# Tuning a nanobody against a bacterial GTP pyrophosphokinase

The target, a bacterial GTP pyrophosphokinase: MRTLEDAIALAVEAHRGQRDKAGQPYILHPLRLMLKLETEEERTVAILHDVVEDTPWTIERLREQGYAEPVLRALEGLTRRQEESYEAFIERLRPDPLARRVKLADLEDNMDVRRLTQVTAKDMDRLARYRAAWARLKQL

The starting nanobody: EVQLVESGGGLVQPGRSLTLSCAASGFTIIPNIMGWYRQAPGKQRELVAAILESSTLYADSVKGRFTISRDNAKNSIYLQMNSLRPEDTALYYCAAWVRVASQLYWGQGTQVTVSS

In silico complex, binder last:
């Protein structure tokens, strides 16, 4: 059974060299999410939530590493599928309490304007989309 | 309690100018995104202008005619609207993306009507 420390180490290495929109190491984003959450399971999903989408890792490789099925299910729900609209993605993950809890933290971090240095049309469009998704997930 | 209170709307002739004001309370406008949106009857609310620190953004339809500005001491933003056209007729809303609450707040709106 993989520990939270194992997940943190995996995420750090998987995201090495990636940068966020403000030019900071990308790993800081999943670390902030992890620290906002409470249970080991929530924190494990949070630290790994972009590993499948943004790195060569797959759900099957994570299963082979020994991550529990609730974690793997939540990570799959948090990974947007090809040709899936953003709205369909949000509706698909919404029934899974673990995925929903992590996605709410993710949206709140992505909407934190303290890390922006400029305002662009693209930024404003993203904020509007994230706010709508956040509101939809809060309805449960 | 976050509040945004707009003022300065009215009826004006085409080609004239207006200045809209928005006073914010319950938070400081620095370092948040502040903006102006507008909604014409039967249309969707659209972004007119936004400001973050010294960075500004304008809708293409108002670029060169409208200027957003900020007065930190008065905790207020402004929209200087020059060369007004009938298509600028709308209810204008002040908006804030407030960092602490990860929330979008709206004022009640101020009407701008441009007509002969």
């Amino acid at each position: 059974m993989r520990t939270l420390e194992d997940a943190i180490a995996l995420a750090v290495e998987a995201h090495r060299g990636q940068r966020d929109k403000a030019g900071q190491p990308y790993i800081l984003h999943p670390l902030r999410l992890m620290l906002k959450l409470e249970t080991e399971e929530e924190r494990t999903v949070a630290i790994l939530h972009d590993v499948v989408e943004d790195t060569p890792w797959t759900i099957e490789r994570l299963r082979e590493q020994g991550y529990a099925e609730p974690v793997l299910r939540a990570l799959e729900g948090l990974t947007r599928r090809q040709e899936e609209s953003y709205e369909a993605f949000i509706e698909r993950l919404r029934p899974d309490p673990l995925a929903r809890r992590v996605k709410l933290a993710d949206l709140e971090d992505n909407m934190d304007v303290r890390r922006l240095t400029q305002v662009t049309a693209k930024d404003m469009d993203r904020l509007a989309r994230y706010r709508a998704a956040w509101a939809r997930l809060k309805q449960l | 309690e976050v509040q945004l209170v707009e003022s300065g709307g009215g009826l004006v002739q085409p080609g004239r100018s207006l200045t809209l004001s928005c006073a914010a309370s319950g938070f400081t406008i620095i370092p948040n995104i502040m903006g102006w949106y507008r909604q014409a009857p039967g249309k969707q609310r659209e972004l007119v202008a936004a400001i973050l620190e010294s960075s500004t953004l304008y809708a293409d339809s108002v670029k060169g005619r409208f200027t957003i500005s900020r007065d930190n001491a008065k905790n207020s933003i402004y929209l200087q609207m020059n060369s007004l056209r009938p298509e600028d007729t709308a209810l204008y809303y002040c908006a804030a993306w407030v960092r602490v609450a990860s929330q979008l707040y709206w004022g009640q709106g101020t009407q701008v009507t441009v007509s002969s």

Residues are numbered sequentially along each chain, not by an antibody scheme. All structures and binding changes here are computational predictions rather than experimental observations.

The site spans a target loop and the helices on either side. The binder's CDR2 lies along the loop from Leu116 to Thr120, CDR1 meets the target's Val113, Val119 and Met124, and CDR3 reaches helical residues including Arg114, Leu127 and Arg131. Each candidate makes one swap in the running best, which is initially the starting nanobody.

## Around the target's Arg114, loop and Met111

The binder's Arg99 rests against the target's Arg114. What does Arg99→Trp do?

The swap is predicted to be neutral, so arginine stays. Tryptophan lies against Arg114 too. Removing a like-charge pairing might seem attractive, but this contact apparently accommodates either large side chain.

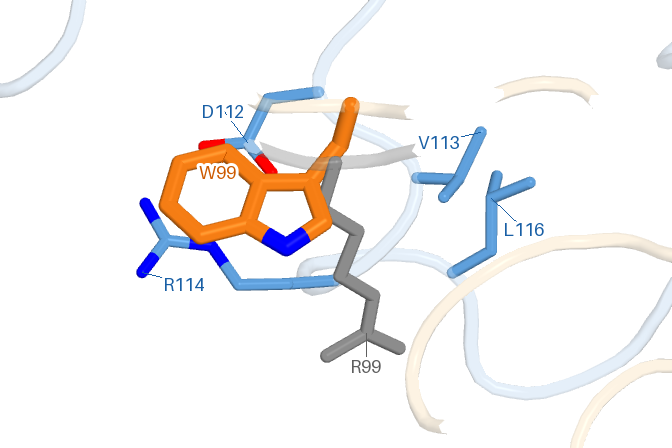
Arg99→Trp, with the old side chain gray, the new one orange, and target residues Asp112, Val113, Arg114 and Leu116 blue. Dashes in these pictures mark polar contacts in a single prediction; a bond that most other predictions lack is treated as absent in the text.

In CDR2, Leu52 sits against the target's Leu116, Gln118 and Val119. How does Leu52→Arg fare?

Computed binding goes down sharply, and leucine is kept. The candidate has no reliable bound pose. A likely reason is that a long, charged side chain suits the greasy surface of Leu116 and Val119 poorly.

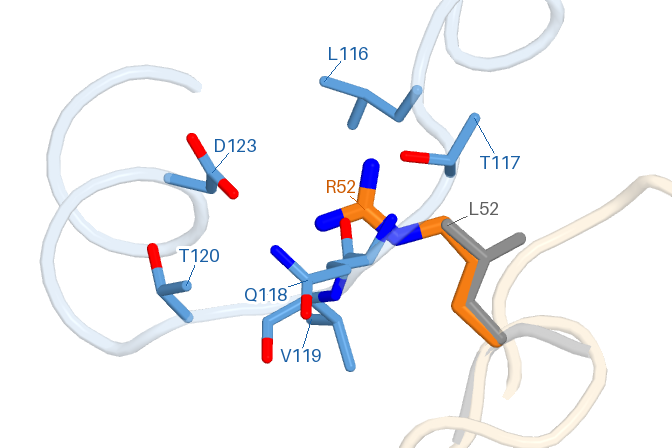
Leu52→Arg laid onto the earlier design's pose, beside target residues Leu116 through Thr120 and Asp123.

Ser102, in CDR3, only grazes the target's Glu108 and Met111. What follows from Ser102→Asn?

The swap is expected to hurt and is dropped. With no dependable placement of the binder, there are no new contacts to inspect. Perhaps a larger polar group is hard to satisfy beside the methionine.

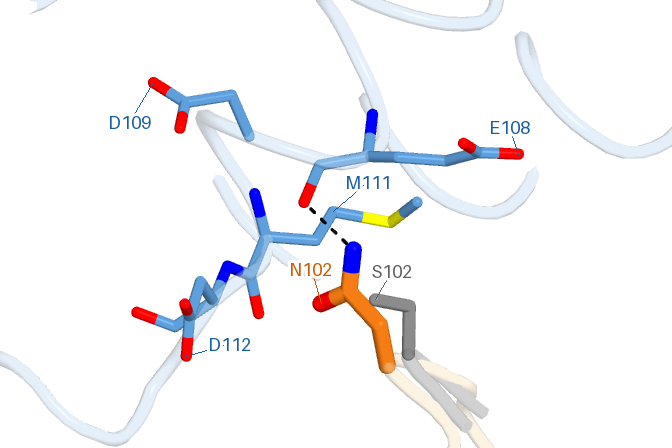
Ser102→Asn beside target residues Glu108, Asp109, Met111 and Asp112.

The binder's Thr56 makes marginal contact with the target's Val119. Does Thr56→Ile change anything?

This candidate is predicted to bind worse, so threonine remains. Its pose is uncertain, and the faint original contact does not explain the loss.

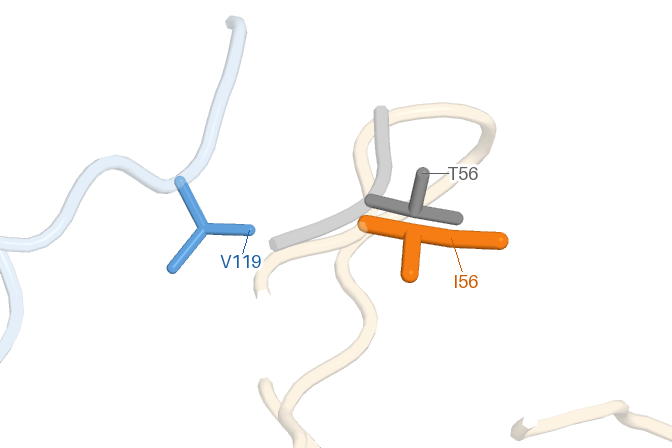
Thr56→Ile near the target's Val119.

## The surface around Val119 and Met124

Leu57 of CDR2 lies along the target's Val119, Thr120 and Ala121. What is the effect of Leu57→Tyr?

It brings a predicted gain and joins the running best. Tyrosine touches the same residues, and its broad ring may cover this stretch more fully.

Contacts shift elsewhere too. The binder's Leu47, Ala50 and Trp97 pick up the target's Ala121, Val119 and Met111, respectively, while Leu52 loses the target's Gln118 and Trp97 loses Met124. Some of the benefit may come from this resettling.

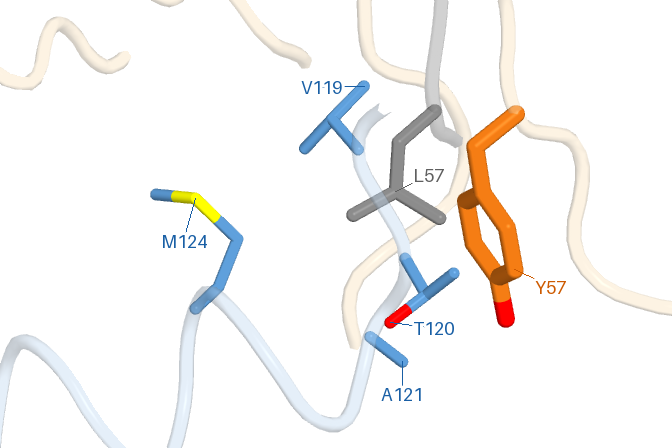
Leu57→Tyr with target residues Val119, Thr120, Ala121 and Met124.

Leu104 of CDR3 just brushes the target's Met124. How does Leu104→Phe compare?

Computed binding goes up, and the swap is carried forward with Tyr57. Phenylalanine settles against the target's Met124, Leu127 and Ala128, and the binder's framework Tyr37 also meets Met124. The larger ring probably reaches a hydrophobic helix face that leucine left mostly uncovered.

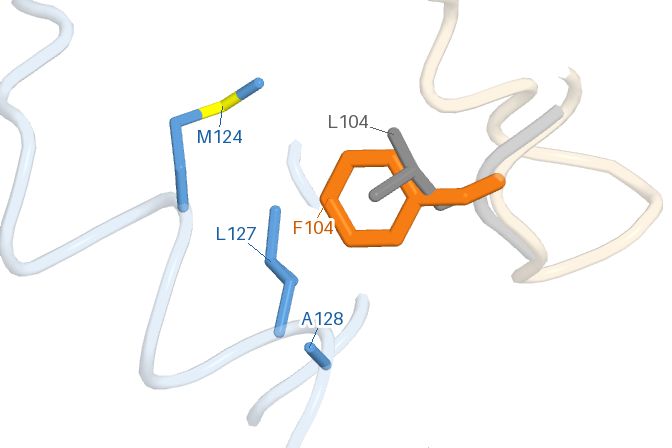
Leu104→Phe with target residues Met124, Leu127 and Ala128.

In the running best, Ile33 of CDR1 contacts the target's Val113 and Met124. What happens with Ile33→Tyr?

The result is a large predicted loss, so isoleucine stays. No trustworthy pose emerges. The space between these nonpolar residues is plausibly too tight for a ring, and it may offer the hydroxyl no partner.

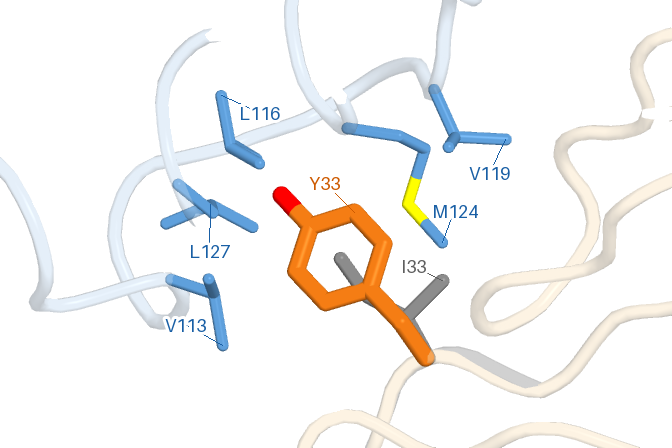
Ile33→Tyr laid onto the earlier design's pose, among target residues Val113, Leu116, Val119, Met124 and Leu127.

## CDR3 beside Met111 and Arg131

The binder's Ser102 now rests on the target's Met111, and its backbone forms a hydrogen bond with Arg131. Where does Ser102→Ile lead?

The candidate is predicted to bind better and becomes the running best. Isoleucine retains the backbone bond and contacts the target's Glu108 and Trp134 as well as Met111. This added nonpolar coverage seems to outweigh what disappears elsewhere: the binder's Tyr37 leaves Met124, its Arg99 leaves Val113, and its Ala101 backbone no longer bonds to Arg131.

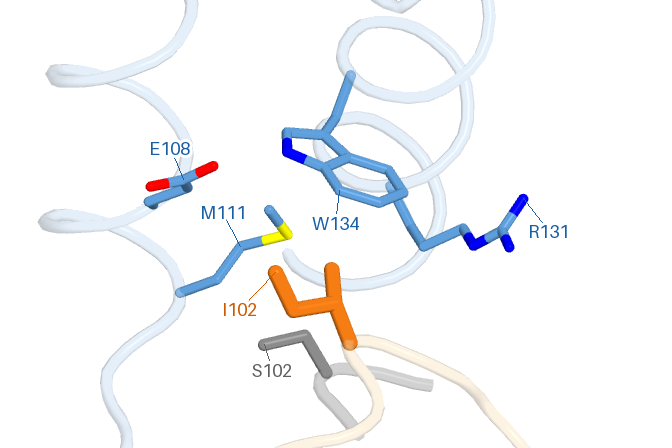
Ser102→Ile with target residues Glu108, Met111, Arg131 and Trp134.

With Ile102 against the target's Glu108, Met111 and Trp134, what does Ile102→Asn do?

The swap is predicted to be deleterious, and isoleucine is retained. Asparagine keeps Met111 and the backbone bond to Arg131 but gives up Glu108 and Trp134. The binder's Tyr37, Arg99 and Gln103 gain contacts with the target's Met124, Val113 and Arg131, respectively, apparently without compensating. Serine, asparagine and isoleucine can all make the backbone bond, so isoleucine's advantage probably lies in its hydrophobic side chain.

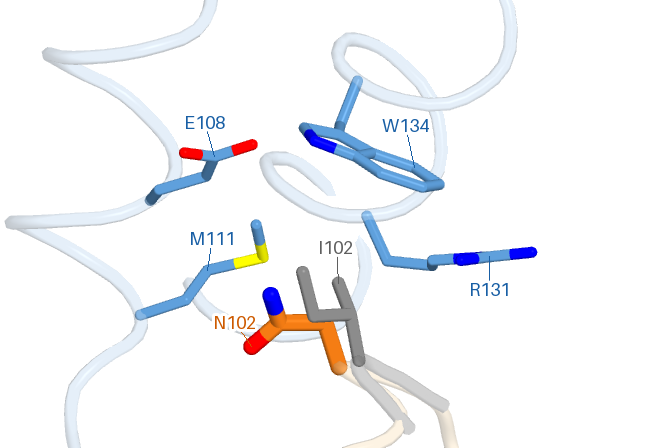
Ile102→Asn with target residues Glu108, Met111, Arg131 and Trp134.

## CDR1 and CDR2 along the target loop

Glu53 of CDR2 has no consistent contact with the target. Does reversing its charge with Glu53→Arg matter?

Computed binding stays about level, and the running best is unchanged. Arginine forms hydrogen bonds to the target backbone at Val113 and Leu116, and the binder's Arg99 regains Val113. The cost of ordering a flexible side chain and stripping away its water may cancel what those bonds provide.

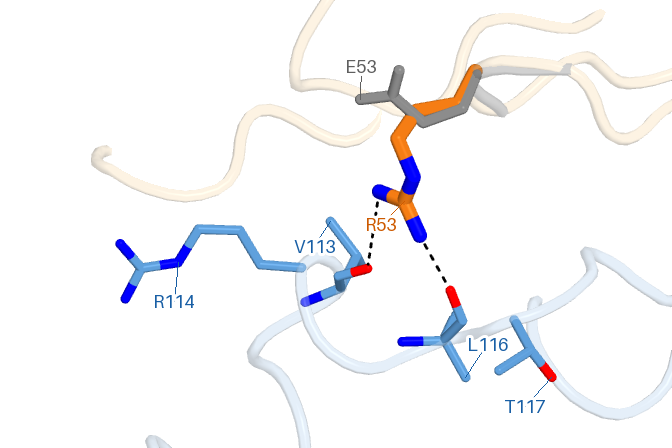
Glu53→Arg near target residues Val113, Arg114, Leu116 and Thr117.

The binder's Thr56 still only skims the target's Val119. How does Thr56→Ile fare with Tyr57, Ile102 and Phe104 in place?

This time it is predicted to be neutral, and threonine stays. Isoleucine also makes only glancing contact with Val119. The contacts do not explain the difference from the earlier candidate, but a swap's effect can depend on the design that receives it.

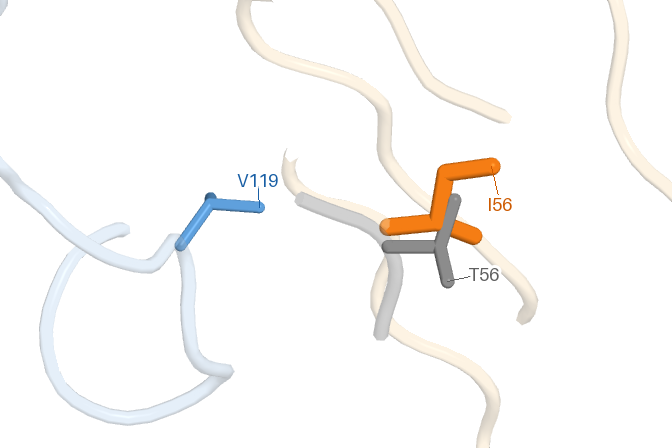
Thr56→Ile beside the target's Val119.

The binder's Ile33 now touches the target's Val113, Val119 and Met124. What comes of Ile33→Val?

Little change in binding is expected, and the swap is not adopted. Valine keeps Val113 and Met124 but loses Val119, while the binder's Leu52 gains Val113. Together with the tyrosine result, this suggests that the position tolerates slight trimming much more readily than a bulky ring.

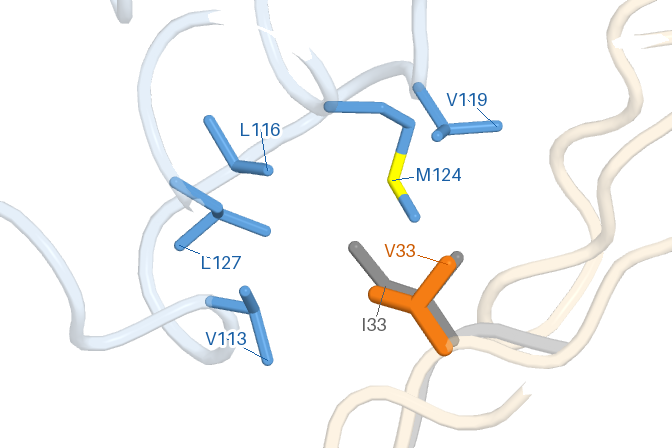
Ile33→Val among target residues Val113, Leu116, Val119, Met124 and Leu127.

Ile51 of CDR2 scarcely reaches the target's Val119. What about Ile51→Leu?

The candidate is predicted to bind about as well, so isoleucine remains. Leucine is just as peripheral, which probably leaves the target facing much the same surface.

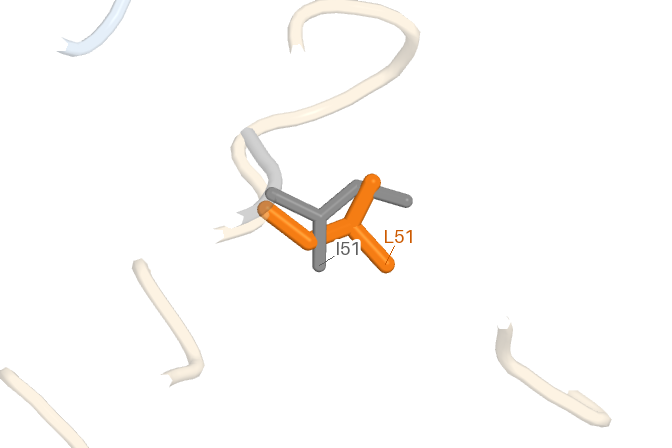
Ile51→Leu, with no target residue close enough to be drawn.

The binder's Tyr57 covers the target's Val119, Thr120 and Ala121. What does removing its hydroxyl through Tyr57→Phe do?

There is no clear predicted gain or loss, and tyrosine is kept. Phenylalanine covers the same residues, suggesting that the ring, rather than the hydroxyl, accounts for the advantage over leucine.

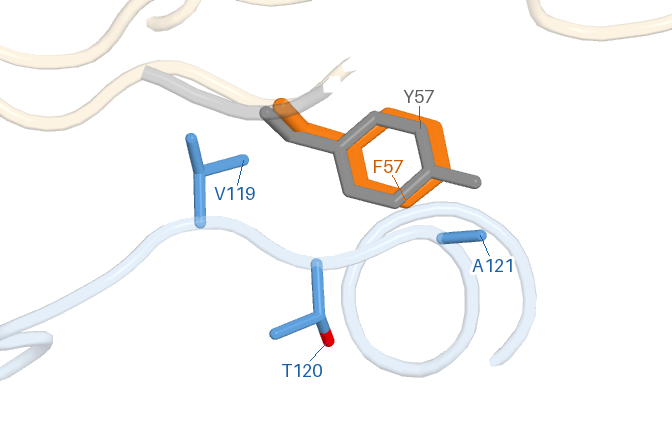
Tyr57→Phe with target residues Val119, Thr120 and Ala121.

Next door, the binder's Thr56 remains at the fringe of the target's Val119. How does Thr56→Leu compare?

Computed binding holds roughly steady, and the swap is left out. Leucine hardly touches Val119 either, so extra hydrophobic surface here seems to find little to cover.

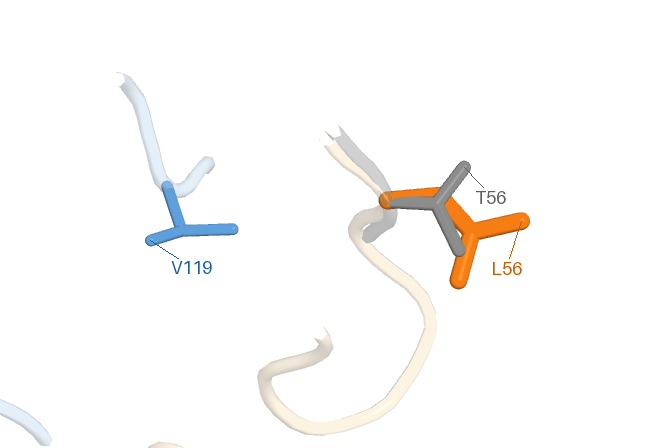
Thr56→Leu near the target's Val119.

## The whole interface

The best design overall carries Leu57→Tyr + Ser102→Ile + Leu104→Phe and is predicted to bind far better than the start, with a confidently modelled interface.

Its sequence: EVQLVESGGGLVQPGRSLTLSCAASGFTIIPNIMGWYRQAPGKQRELVAAILESSTYYADSVKGRFTISRDNAKNSIYLQMNSLRPEDTALYYCAAWVRVAIQFYWGQGTQVTVSS

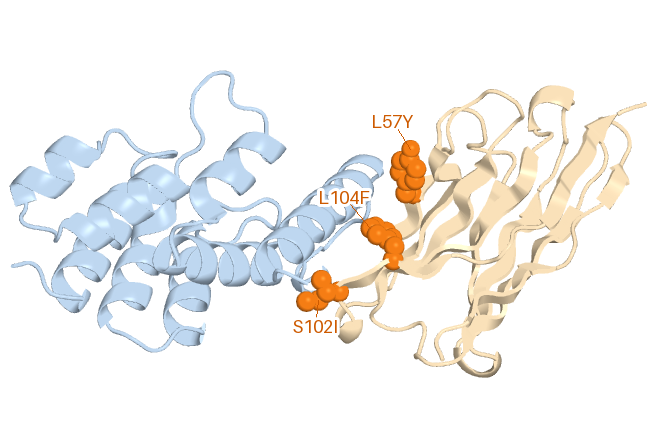
The final complex, with the target pale blue, the binder pale orange, and the side chains from Leu57→Tyr + Ser102→Ile + Leu104→Phe as orange spheres.

The predictions favor hydrophobic side chains sized to each part of this target. Binder position 57 prefers an aromatic ring over the target's Val119 to Ala121. Position 104 benefits from phenylalanine against Met124, Leu127 and Ala128, and position 102 from isoleucine against Glu108, Met111 and Trp134. Position 33 suits a compact branched residue, isoleucine or valine, while leucine at 52 matches the target's Leu116 and Val119.

The binder's Leu47, Ala50 and Trp97 add packing, and its Ser55 and Gln103 form hydrogen bonds to the target's Val119 backbone and Arg131, respectively, although no candidate tests these positions.

The predictions argue against arginine at binder position 52, tyrosine at 33 and asparagine at 102. The swaps tried at 51, 53, 56 and 99 offer no computed gain, even when they add hydrogen bonds. What the predictions reward is fuller coverage of the target's nonpolar patches, wherever a side chain has both the reach and the room.